# Editing a helical minibinder against RsbR

The target was the RsbT co-antagonist protein RsbR from Acidobacteriaceae, possibly a single domain of it: MAKEAAPARVMESVATILEAEAESTIAEWLERVQVEPRIVGIPMEDAERSAHLPQLFRDLVSRLRYPLPLGTHALVSRAASEHGEIRQRQGYSAAMLVEESRMLQVSIFQTLQNNLNKVDFSLLLVGVMAIADEVDSQLAQAMTRFVAVSSHHPTDAEGLRIGPAAEGRA

The starting design was a 78-residue minibinder: SKDEEEFILELVKNYKSKIKEKFKELFKLFKDLKNGKDGKDSKKFRELFKKIIEAMEKARKEMIEELEELEKEAKEKK

A model of the two together, with the target as the first chain:
């Protein structure tokens, strides 16, 4: 029998841990975000702030189960792009978008660190590298959409509003 | 502006490249621990994992600082 699944089996144990702990990891991420003064300056409900994270986690789990070589063009994550677009409209700065991504990475690795007794250490590094690469790819996709949305054509809204806006209702 | 957009996207690209180079360094330490006398799944592996997290934290904080400087300069210019 030829199971070529040795790398996939290592990734599967990491993927299984992250999938099982997704809700608790997102909850821990929300706690980290709530102490960041710049981010809490944009009020929103926890469910709205974390709206895209469940799908971002599923994309990460999928990456770990179907690994790609490091440095390839990563999986397209529509959730990451949508997250970047929404964050721009919600008034986040680019620095705040990176800060949230940093905190997500911390939370993910904390979860993995708390569960290291369930992972074969001889192959752990591949999983860690794949997680970091996927989180970085999601940040890049989010940032690409974030800057695209913030780019106003000179004729539309670069410093000016076009069309009816803040005057009285007509 | 387009120049600011290009700077932001290049910054993220350079961060990704920097992290990959850092992983190469940490990968060598991981292999040394795996082949070493006491480094299996114990305290030393947990310490290496913590060092990996700290390195990525530092690189992300540096990127945040550059973005904040860009935002400050853009506000002063406008």
């Amino acid at each position: 029998m030829a199971k070529e699944a040795a790398p996939a089996r290592v990734m599967e144990s990491v993927a299984t841990i992250l999938e099982a702990e997704a809700e608790s990891t997102i909850a821990e991420w929300l706690e980290r975000v709530q102490v960041e003064p710049r981010i809490v300056g944009i009020p929103m409900e926890d469910a709205e702030r974390s709206a895209h994270l469940p799908q971002l986690f599923r994309d990460l789990v999928s990456r770990l189960r179907y690994p790609l070589p490091l440095g390839t063009h990563a999986l397209v994550s529509r959730a990451a792009s949508e997250h970047g677009e929404i964050r721009q409209r919600q008034g986040y700065s680019a620095a705040m978008l990176v800060e949230e991504s940093r905190m997500l990475q911390v939370s993910i690795f904390q979860t993995l660190q708390n569960n290291l007794n369930k992972v074969d250490f001889s192959l752990l590094l591949v999983g860690v590298m794949a997680i970091a690469d996927e989180v970085d790819s999601q940040l890049a996709q989010a940032m690409t959409r974030f800057v695209a949305v913030s780019s106003h054509h000179p004729t539309d809204a670069e410093g000016l509003r076009i069309g009816p806006a803040a005057e009285g209702r007509a | 502006s387009k120049d600011e957009e290009e700077f932001i996207l290049e910054l993220v690209k350079n961060y990704k490249s920097k992290i990959k180079e850092k992983f190469k360094e940490l990968f060598k330490l991981f292999k040394d621990l795996k082949n070493g006398k006491d480094g299996k799944d114990s305290k030393k592996f947990r310490e290496l994992f913590k060092k990996i997290i700290e390195a990525m934290e530092k690189a992300r904080k540096e990127m945040i600082e550059e973005l904040e400087e860009l935002e400050k300069e853009a506000k002063e210019k406008k």

The site was almost entirely helical. The binder's first helix ran along the target from Ser151 and Val147, past Met143 and Asp136, to Met129 and Leu125. Its second helix returned over Phe121, Phe109, Arg102 and Val98, ending near Arg38. Much of this surface was hydrophobic, with charged side chains among the nonpolar patches.

All structures and binding outcomes here were computed, not measured. Each trial was compared with the parent sequence, meaning the best design up to that point.

## Trial 1: K20R + F49P

Versus the parent sequence, K20R + F49P was predicted to bind about equally well. Binder Arg20 packed against target Gly71, which the lysine had only grazed. Binder Phe49 had covered target Phe109, Gln113 and Val128, whereas the proline touched Leu124 instead. Losing an aromatic ring and putting proline in a helix would normally be costly, and the contacts did not explain the tolerance. Neither edit was kept.

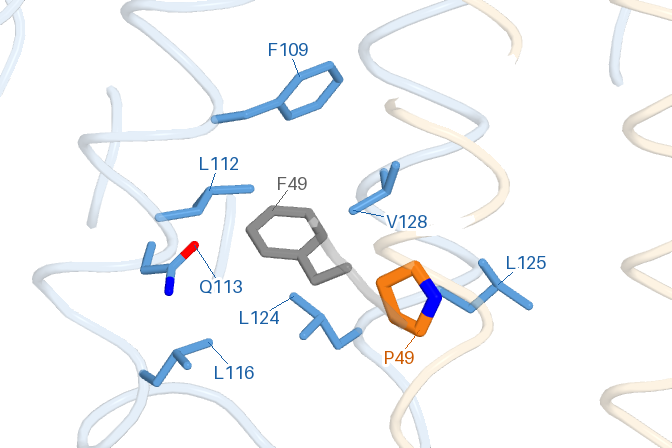
F49P near target Phe109, Gln113, Leu124 and Val128, with the old side chain gray, the new one orange and target residues blue. These views use one predicted model apiece and draw its polar contacts as dashes; the description keeps to bonds found in a majority of the models.

## Trial 2: E5I

The predicted effect of E5I on binding was unfavorable. Isoleucine preserved the packing on target Val147 and Ser151 but could not replace the glutamate's hydrogen bond to Ser151, which suggested that this spot suited a polar partner. Elsewhere, binder Tyr15 lost its hydrogen bond to target Asp136, while binder Ile64 and Glu68 gained packing on target Arg38. The edit was dropped.

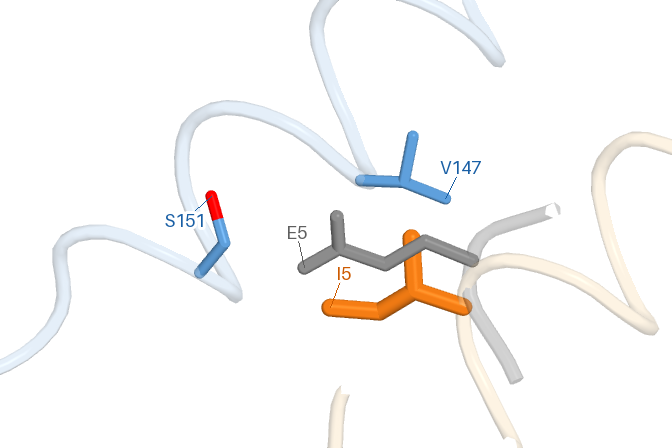
E5I beside target Val147 and Ser151.

## Trial 3: E5Y + F30M

With E5Y + F30M, modeled binding suffered, and the pair was discarded. Binder Tyr5 still lay against target Val147 and Ser151, but its hydroxyl did not restore the hydrogen bond. Binder Met30 kept the phenylalanine's contact with target Leu125 and added Ser122. The missing bond was again a plausible cause, though the two edits could not be separated.

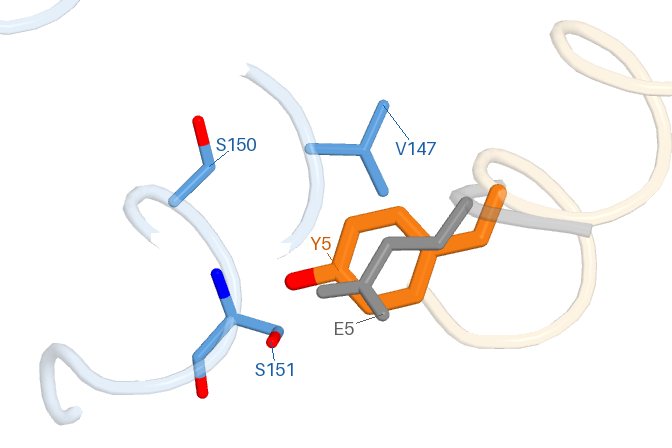
E5Y with target Val147, Ser150 and Ser151.

## Trial 4: M63V + E71I

M63V + E71I seemed to diminish predicted affinity sharply and was rejected. In the parent, binder Met63 rested on target Val98, and binder Glu71 brushed target Ser93. The variant could not be placed reliably, so its contacts were unknown. Valine has less reach than methionine, and both replacements are beta-branched and less helix-friendly, but either explanation was only a guess.

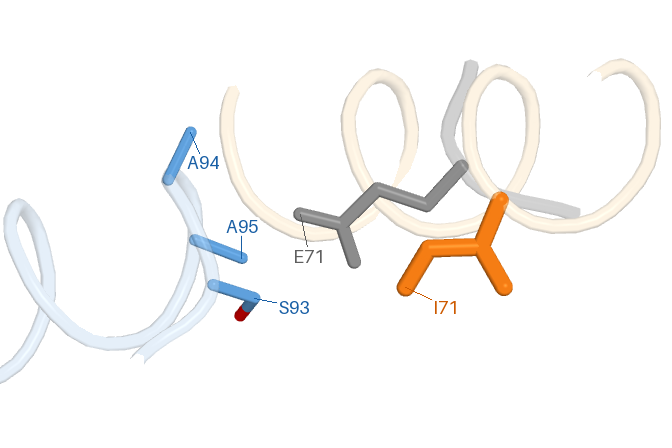
E71I near target Ser93, Ala94 and Ala95, with the variant laid onto the earlier design's pose.

## Trial 5: I19S + R46I

Relative to the parent sequence, I19S + R46I was expected to be an equally good binder. Before and after, binder position 19 only skimmed target Asp136, and position 46 only skimmed target Leu116. Such marginal contact probably explained why large changes in polarity mattered so little. The parent stayed.

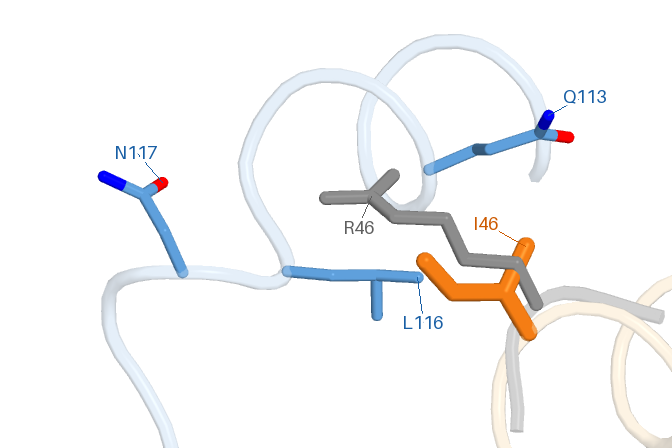
R46I near target Gln113, Leu116 and Asn117.

## Trial 6: I64F

For I64F, the computed effect on binding was unfavorable. Binder Ile64 had packed against target Val98 and Glu99, and the phenylalanine variant gave no trustworthy binding arrangement. The ring was hydrophobic too, so its size or shape may have been the problem. Isoleucine was retained.

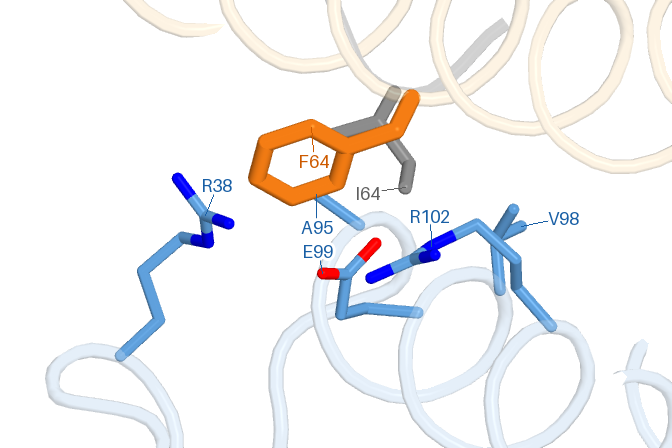
I64F with target Val98, Glu99 and their neighbors.

## Trial 7: I64M

With I64M, predicted binding suffered badly. Again no dependable pose emerged, leaving it unclear what became of the packing on target Val98 and Glu99. Methionine is close to isoleucine in volume but longer and unbranched, so bulk alone could not account for both results. The position seemed to prefer isoleucine's compact shape, and the edit was dropped.

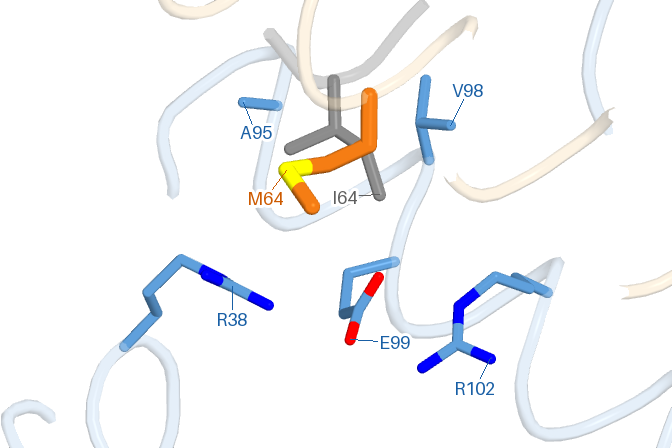
I64M with target Arg38, Ala95, Val98, Glu99 and Arg102.

## Trial 8: F30I + K61Q

F30I + K61Q appeared to lower modeled affinity and was not kept. Binder Ile30 still met target Leu125. Binder Gln61 stayed against target Arg102 while removing the lysine's nearby positive charge, which should in principle have relieved repulsion. Farther away, binder Leu9 lost target Thr144 and binder Ile8 gained target Leu160. These changes offered no clear cause.

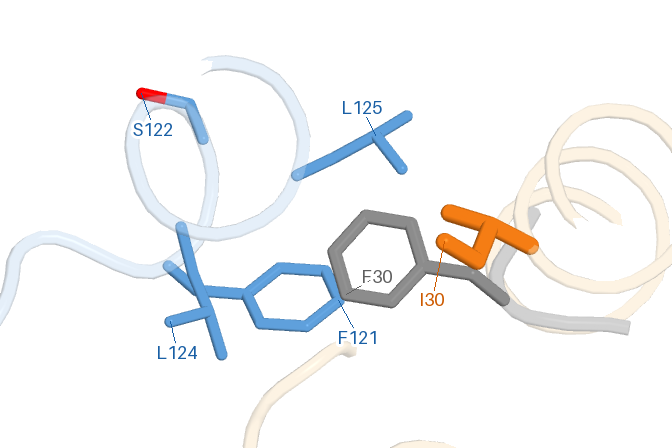
F30I near target Phe121, Ser122, Leu124 and Leu125.

## Trial 9: F23Q

Against the parent sequence, F23Q was predicted to be the weaker binder. Binder Phe23 had covered target Met129 and Ala132. Glutamine kept Met129 and hydrogen-bonded to its backbone but lost Ala132, and binder Tyr15 lost its bond to target Asp136. A new polar contact apparently did not make up for removing a ring from this nonpolar patch, so phenylalanine stayed.

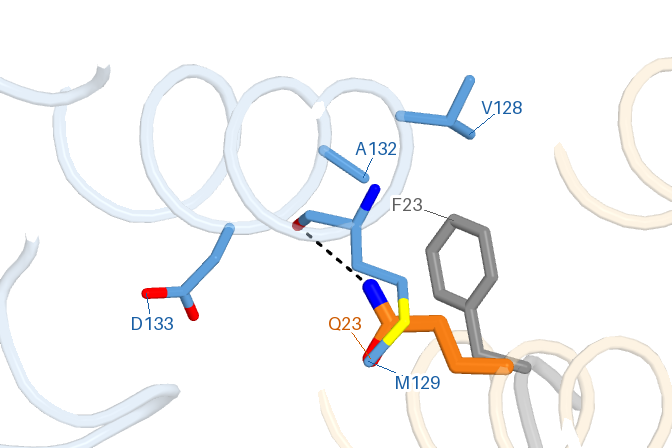
F23Q against target Val128, Met129, Ala132 and Asp133.

## Trial 10: Y15M + F30I

The modeled effect of Y15M + F30I was unfavorable for binding. Binder Met15 packed on target Asp136 without the tyrosine's hydrogen bond, leaving a nonpolar side chain against a carboxylate. Binder Ile30 kept target Leu125, and binder Phe49 gained target Leu116. F30I had now appeared in two weaker variants, but never alone, so its share remained uncertain. Both edits were dropped.

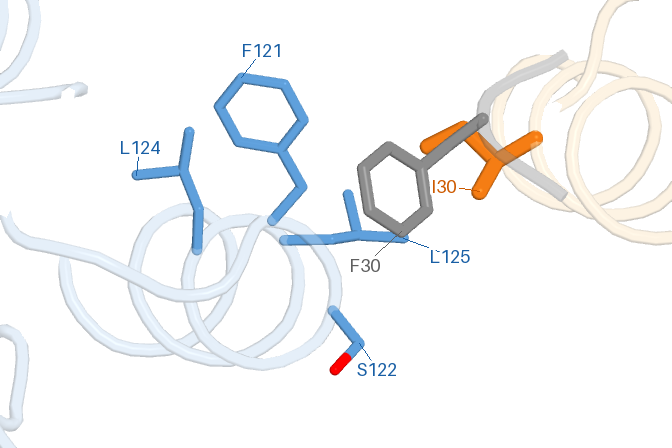
F30I beside target Leu125, with Phe121, Ser122 and Leu124 also drawn.

## Trial 11: L9I + F30L

With L9I + F30L, computed binding suffered, and the parent was retained. Binder Leu9 had sat against target Met143, Thr144 and Val147, but isoleucine made no persistent target contact. Binder Leu30 still reached target Leu125. The loss at position 9 was the likelier cause, though it was not tested alone. Leucine and isoleucine branch at different carbons and need not fit the same surface.

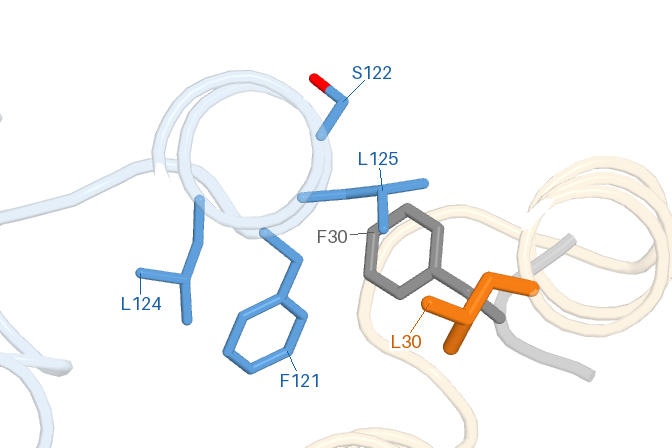
F30L near target Phe121, Ser122, Leu124 and Leu125.

## Trial 12: R46N + I64D

R46N + I64D seemed to cut predicted affinity severely and was discarded. No reliable complex was obtained. Binder Arg46 had been only loosely associated with target Leu116, whereas Asp64 would have put a carboxylate against hydrophobic Val98 and acidic Glu99 of the target. That mismatch and the earlier single edits made position 64 the main suspect.

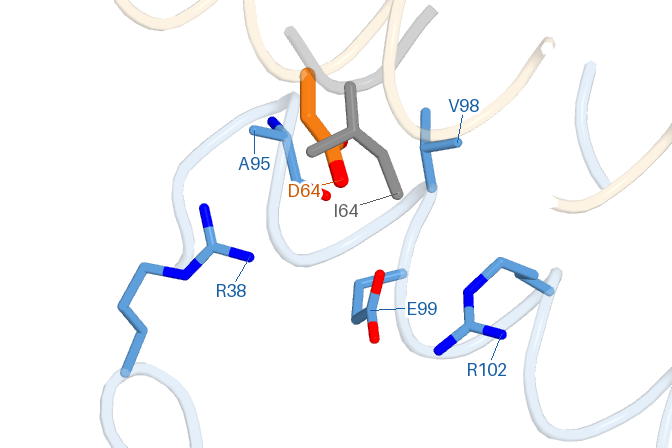
I64D near target Val98, Glu99 and Arg102, with the variant laid onto the earlier design's pose.

## Trial 13: E68D + E71Q

Compared with the parent sequence, E68D + E71Q was expected to bind about as well. The shorter binder Asp68 kept the salt bridge to target Arg38 but lost packing on Ala95. Binder Gln71 exchanged a glancing contact with target Ser93 for packing on Ile162 and Gly163. Preserving the charge pair may have been enough. Neither edit was carried forward.

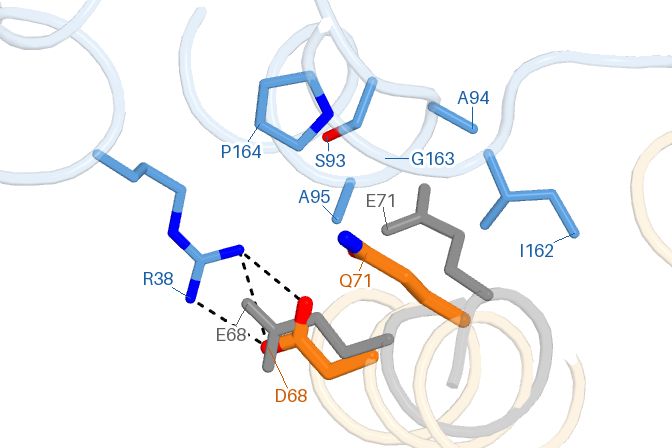
E68D + E71Q with target Arg38, Ser93, Ala95, Ile162 and Gly163.

## Trial 14: E71Y

The predicted effect of E71Y was unfavorable for binding. Binder Glu71 had just reached target Ser93, and tyrosine found no lasting partner. Distant binder Leu9 also lost target Thr144. The ring added no stable packing, but these small changes did not fully explain the decline. The edit was rejected.

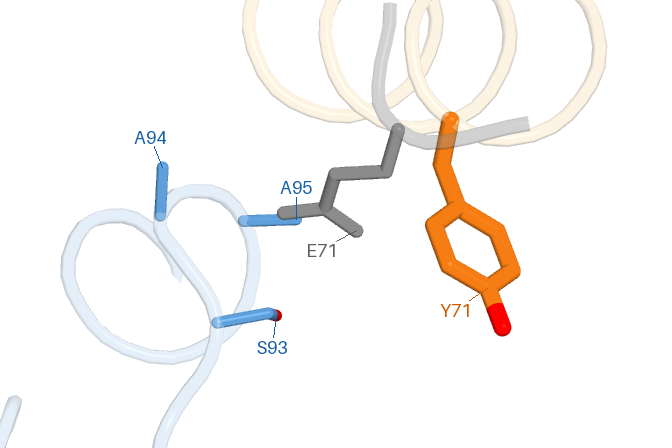
E71Y near target Ser93, Ala94 and Ala95.

## Trial 15: F30R

With F30R, modeled binding was essentially unaffected, and the parent stayed. Binder Arg30 packed on target Leu125 as phenylalanine had, presumably through its aliphatic stem, and binder Phe45 gained target Leu124. Position 30 therefore did not seem to require a ring, a reason for caution in blaming it for the earlier paired losses.

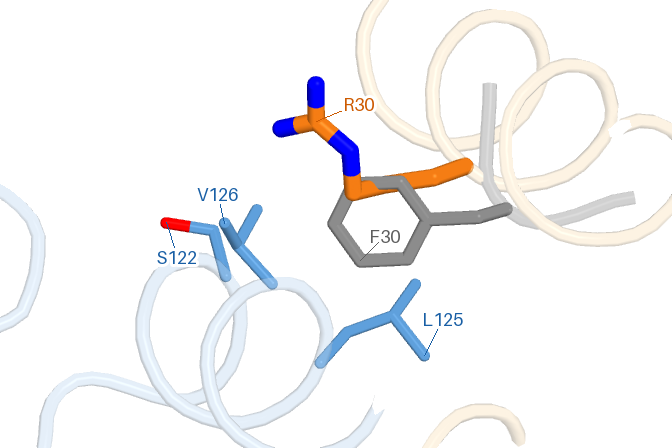
F30R near target Ser122, Leu125 and Val126, with the old binder laid onto the new pose.

## Trial 16: E5N + R60F

E5N + R60F appeared to enhance predicted affinity greatly and became the parent sequence. Binder Asn5 kept the hydrogen bond to target Ser151 and the packing on Val147, and added a hydrogen bond to the Val147 backbone. Binder Phe60 gave up the arginine's salt bridge to target Asp136 and hydrogen bond to Ser101. It still packed on Ser101 and Arg102 and now reached Val98. A neutral ring may have suited this spot better than a positive charge beside Arg102.

The pose also shifted. Binder Ile8, Val12 and Phe23 gained target Ala94, Leu139 and Phe109, respectively, and binder Lys61 no longer held its charge close to target Arg102. Binder Tyr15 lost its hydrogen bond to target Asp136, and binder Phe30 lost target Leu125. Neither edit was tested alone, so the credit belonged to the pair.

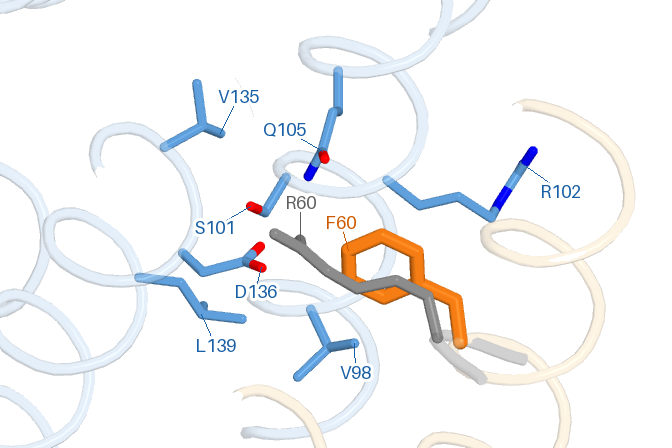
R60F among target Val98, Ser101, Arg102, Gln105 and Asp136.

## Trial 17: Y15H

Versus the new parent sequence, Y15H was predicted to be the stronger binder, and it was kept. Binder Tyr15 had been packing on target Asp136 without a hydrogen bond, and the smaller histidine hardly touched it. Binder Phe45 gained target Leu116. A smaller polar ring may have fitted the shifted pose more comfortably, although the contacts did not establish why.

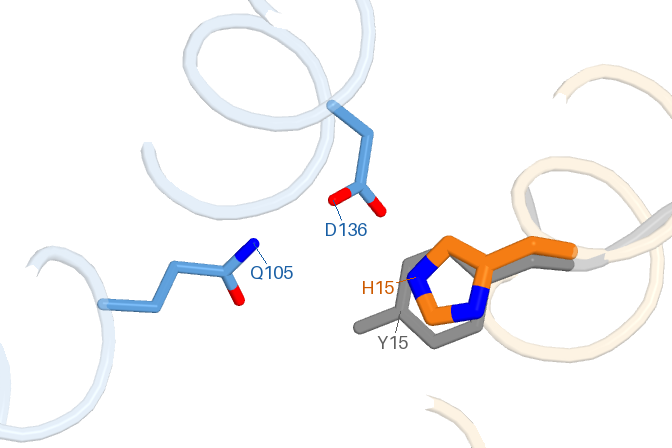
Y15H near target Gln105 and Asp136.

## The final design

The best design overall carried E5N + Y15H + R60F. It had a confidently modeled interface and was predicted to bind far better than the start.

Its sequence was: SKDENEFILELVKNHKSKIKEKFKELFKLFKDLKNGKDGKDSKKFRELFKKIIEAMEKAFKEMIEELEELEKEAKEKK

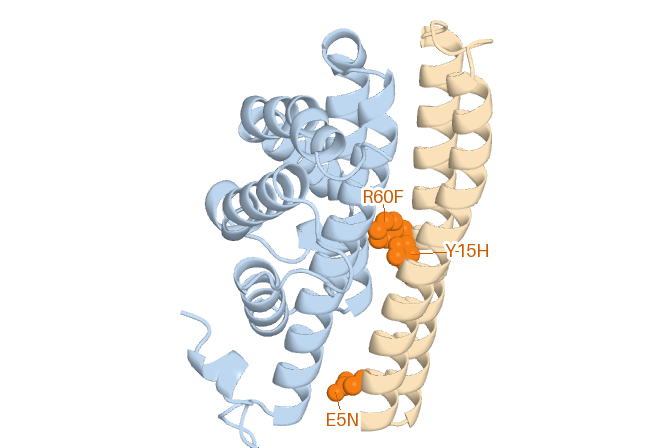
The whole final complex, with the target pale blue, the binder pale orange and side chains that differ from the start as orange spheres.

## What this target wants from a binder

The predictions favored a hydrophobic face spread over both helices. On the first, binder Ile8, Leu9 and Val12 covered the area around target Met143, while Phe23 and Phe27 covered target Val128 and Met129. On the second, binder Phe45 sat by target Phe121, and Phe49, Ile53 and Met56 met target Phe109. Binder Phe60, Met63, Ile64 and Leu67 surrounded target Val98. Many of these were never varied, and the clearest single-edit evidence supported keeping Phe23 and Ile64.

The models also favored a small hydrogen-bonding residue at binder position 5, facing target Ser151, together with an aromatic at 60. In that background, histidine beat tyrosine at 15. Either acidic residue at 68 paired with target Arg38. Positions 19 and 46 tolerated a joint change, 30 accepted arginine, and even Pro49 was neutral alongside K20R, though that unexplained result was a poor basis for a design rule.

The predictions argued against replacing Ile64, putting glutamine at 23, losing the Ser151 hydrogen bond from position 5, or placing tyrosine at 71. L9I and M63V also looked risky, but each was seen only with another edit.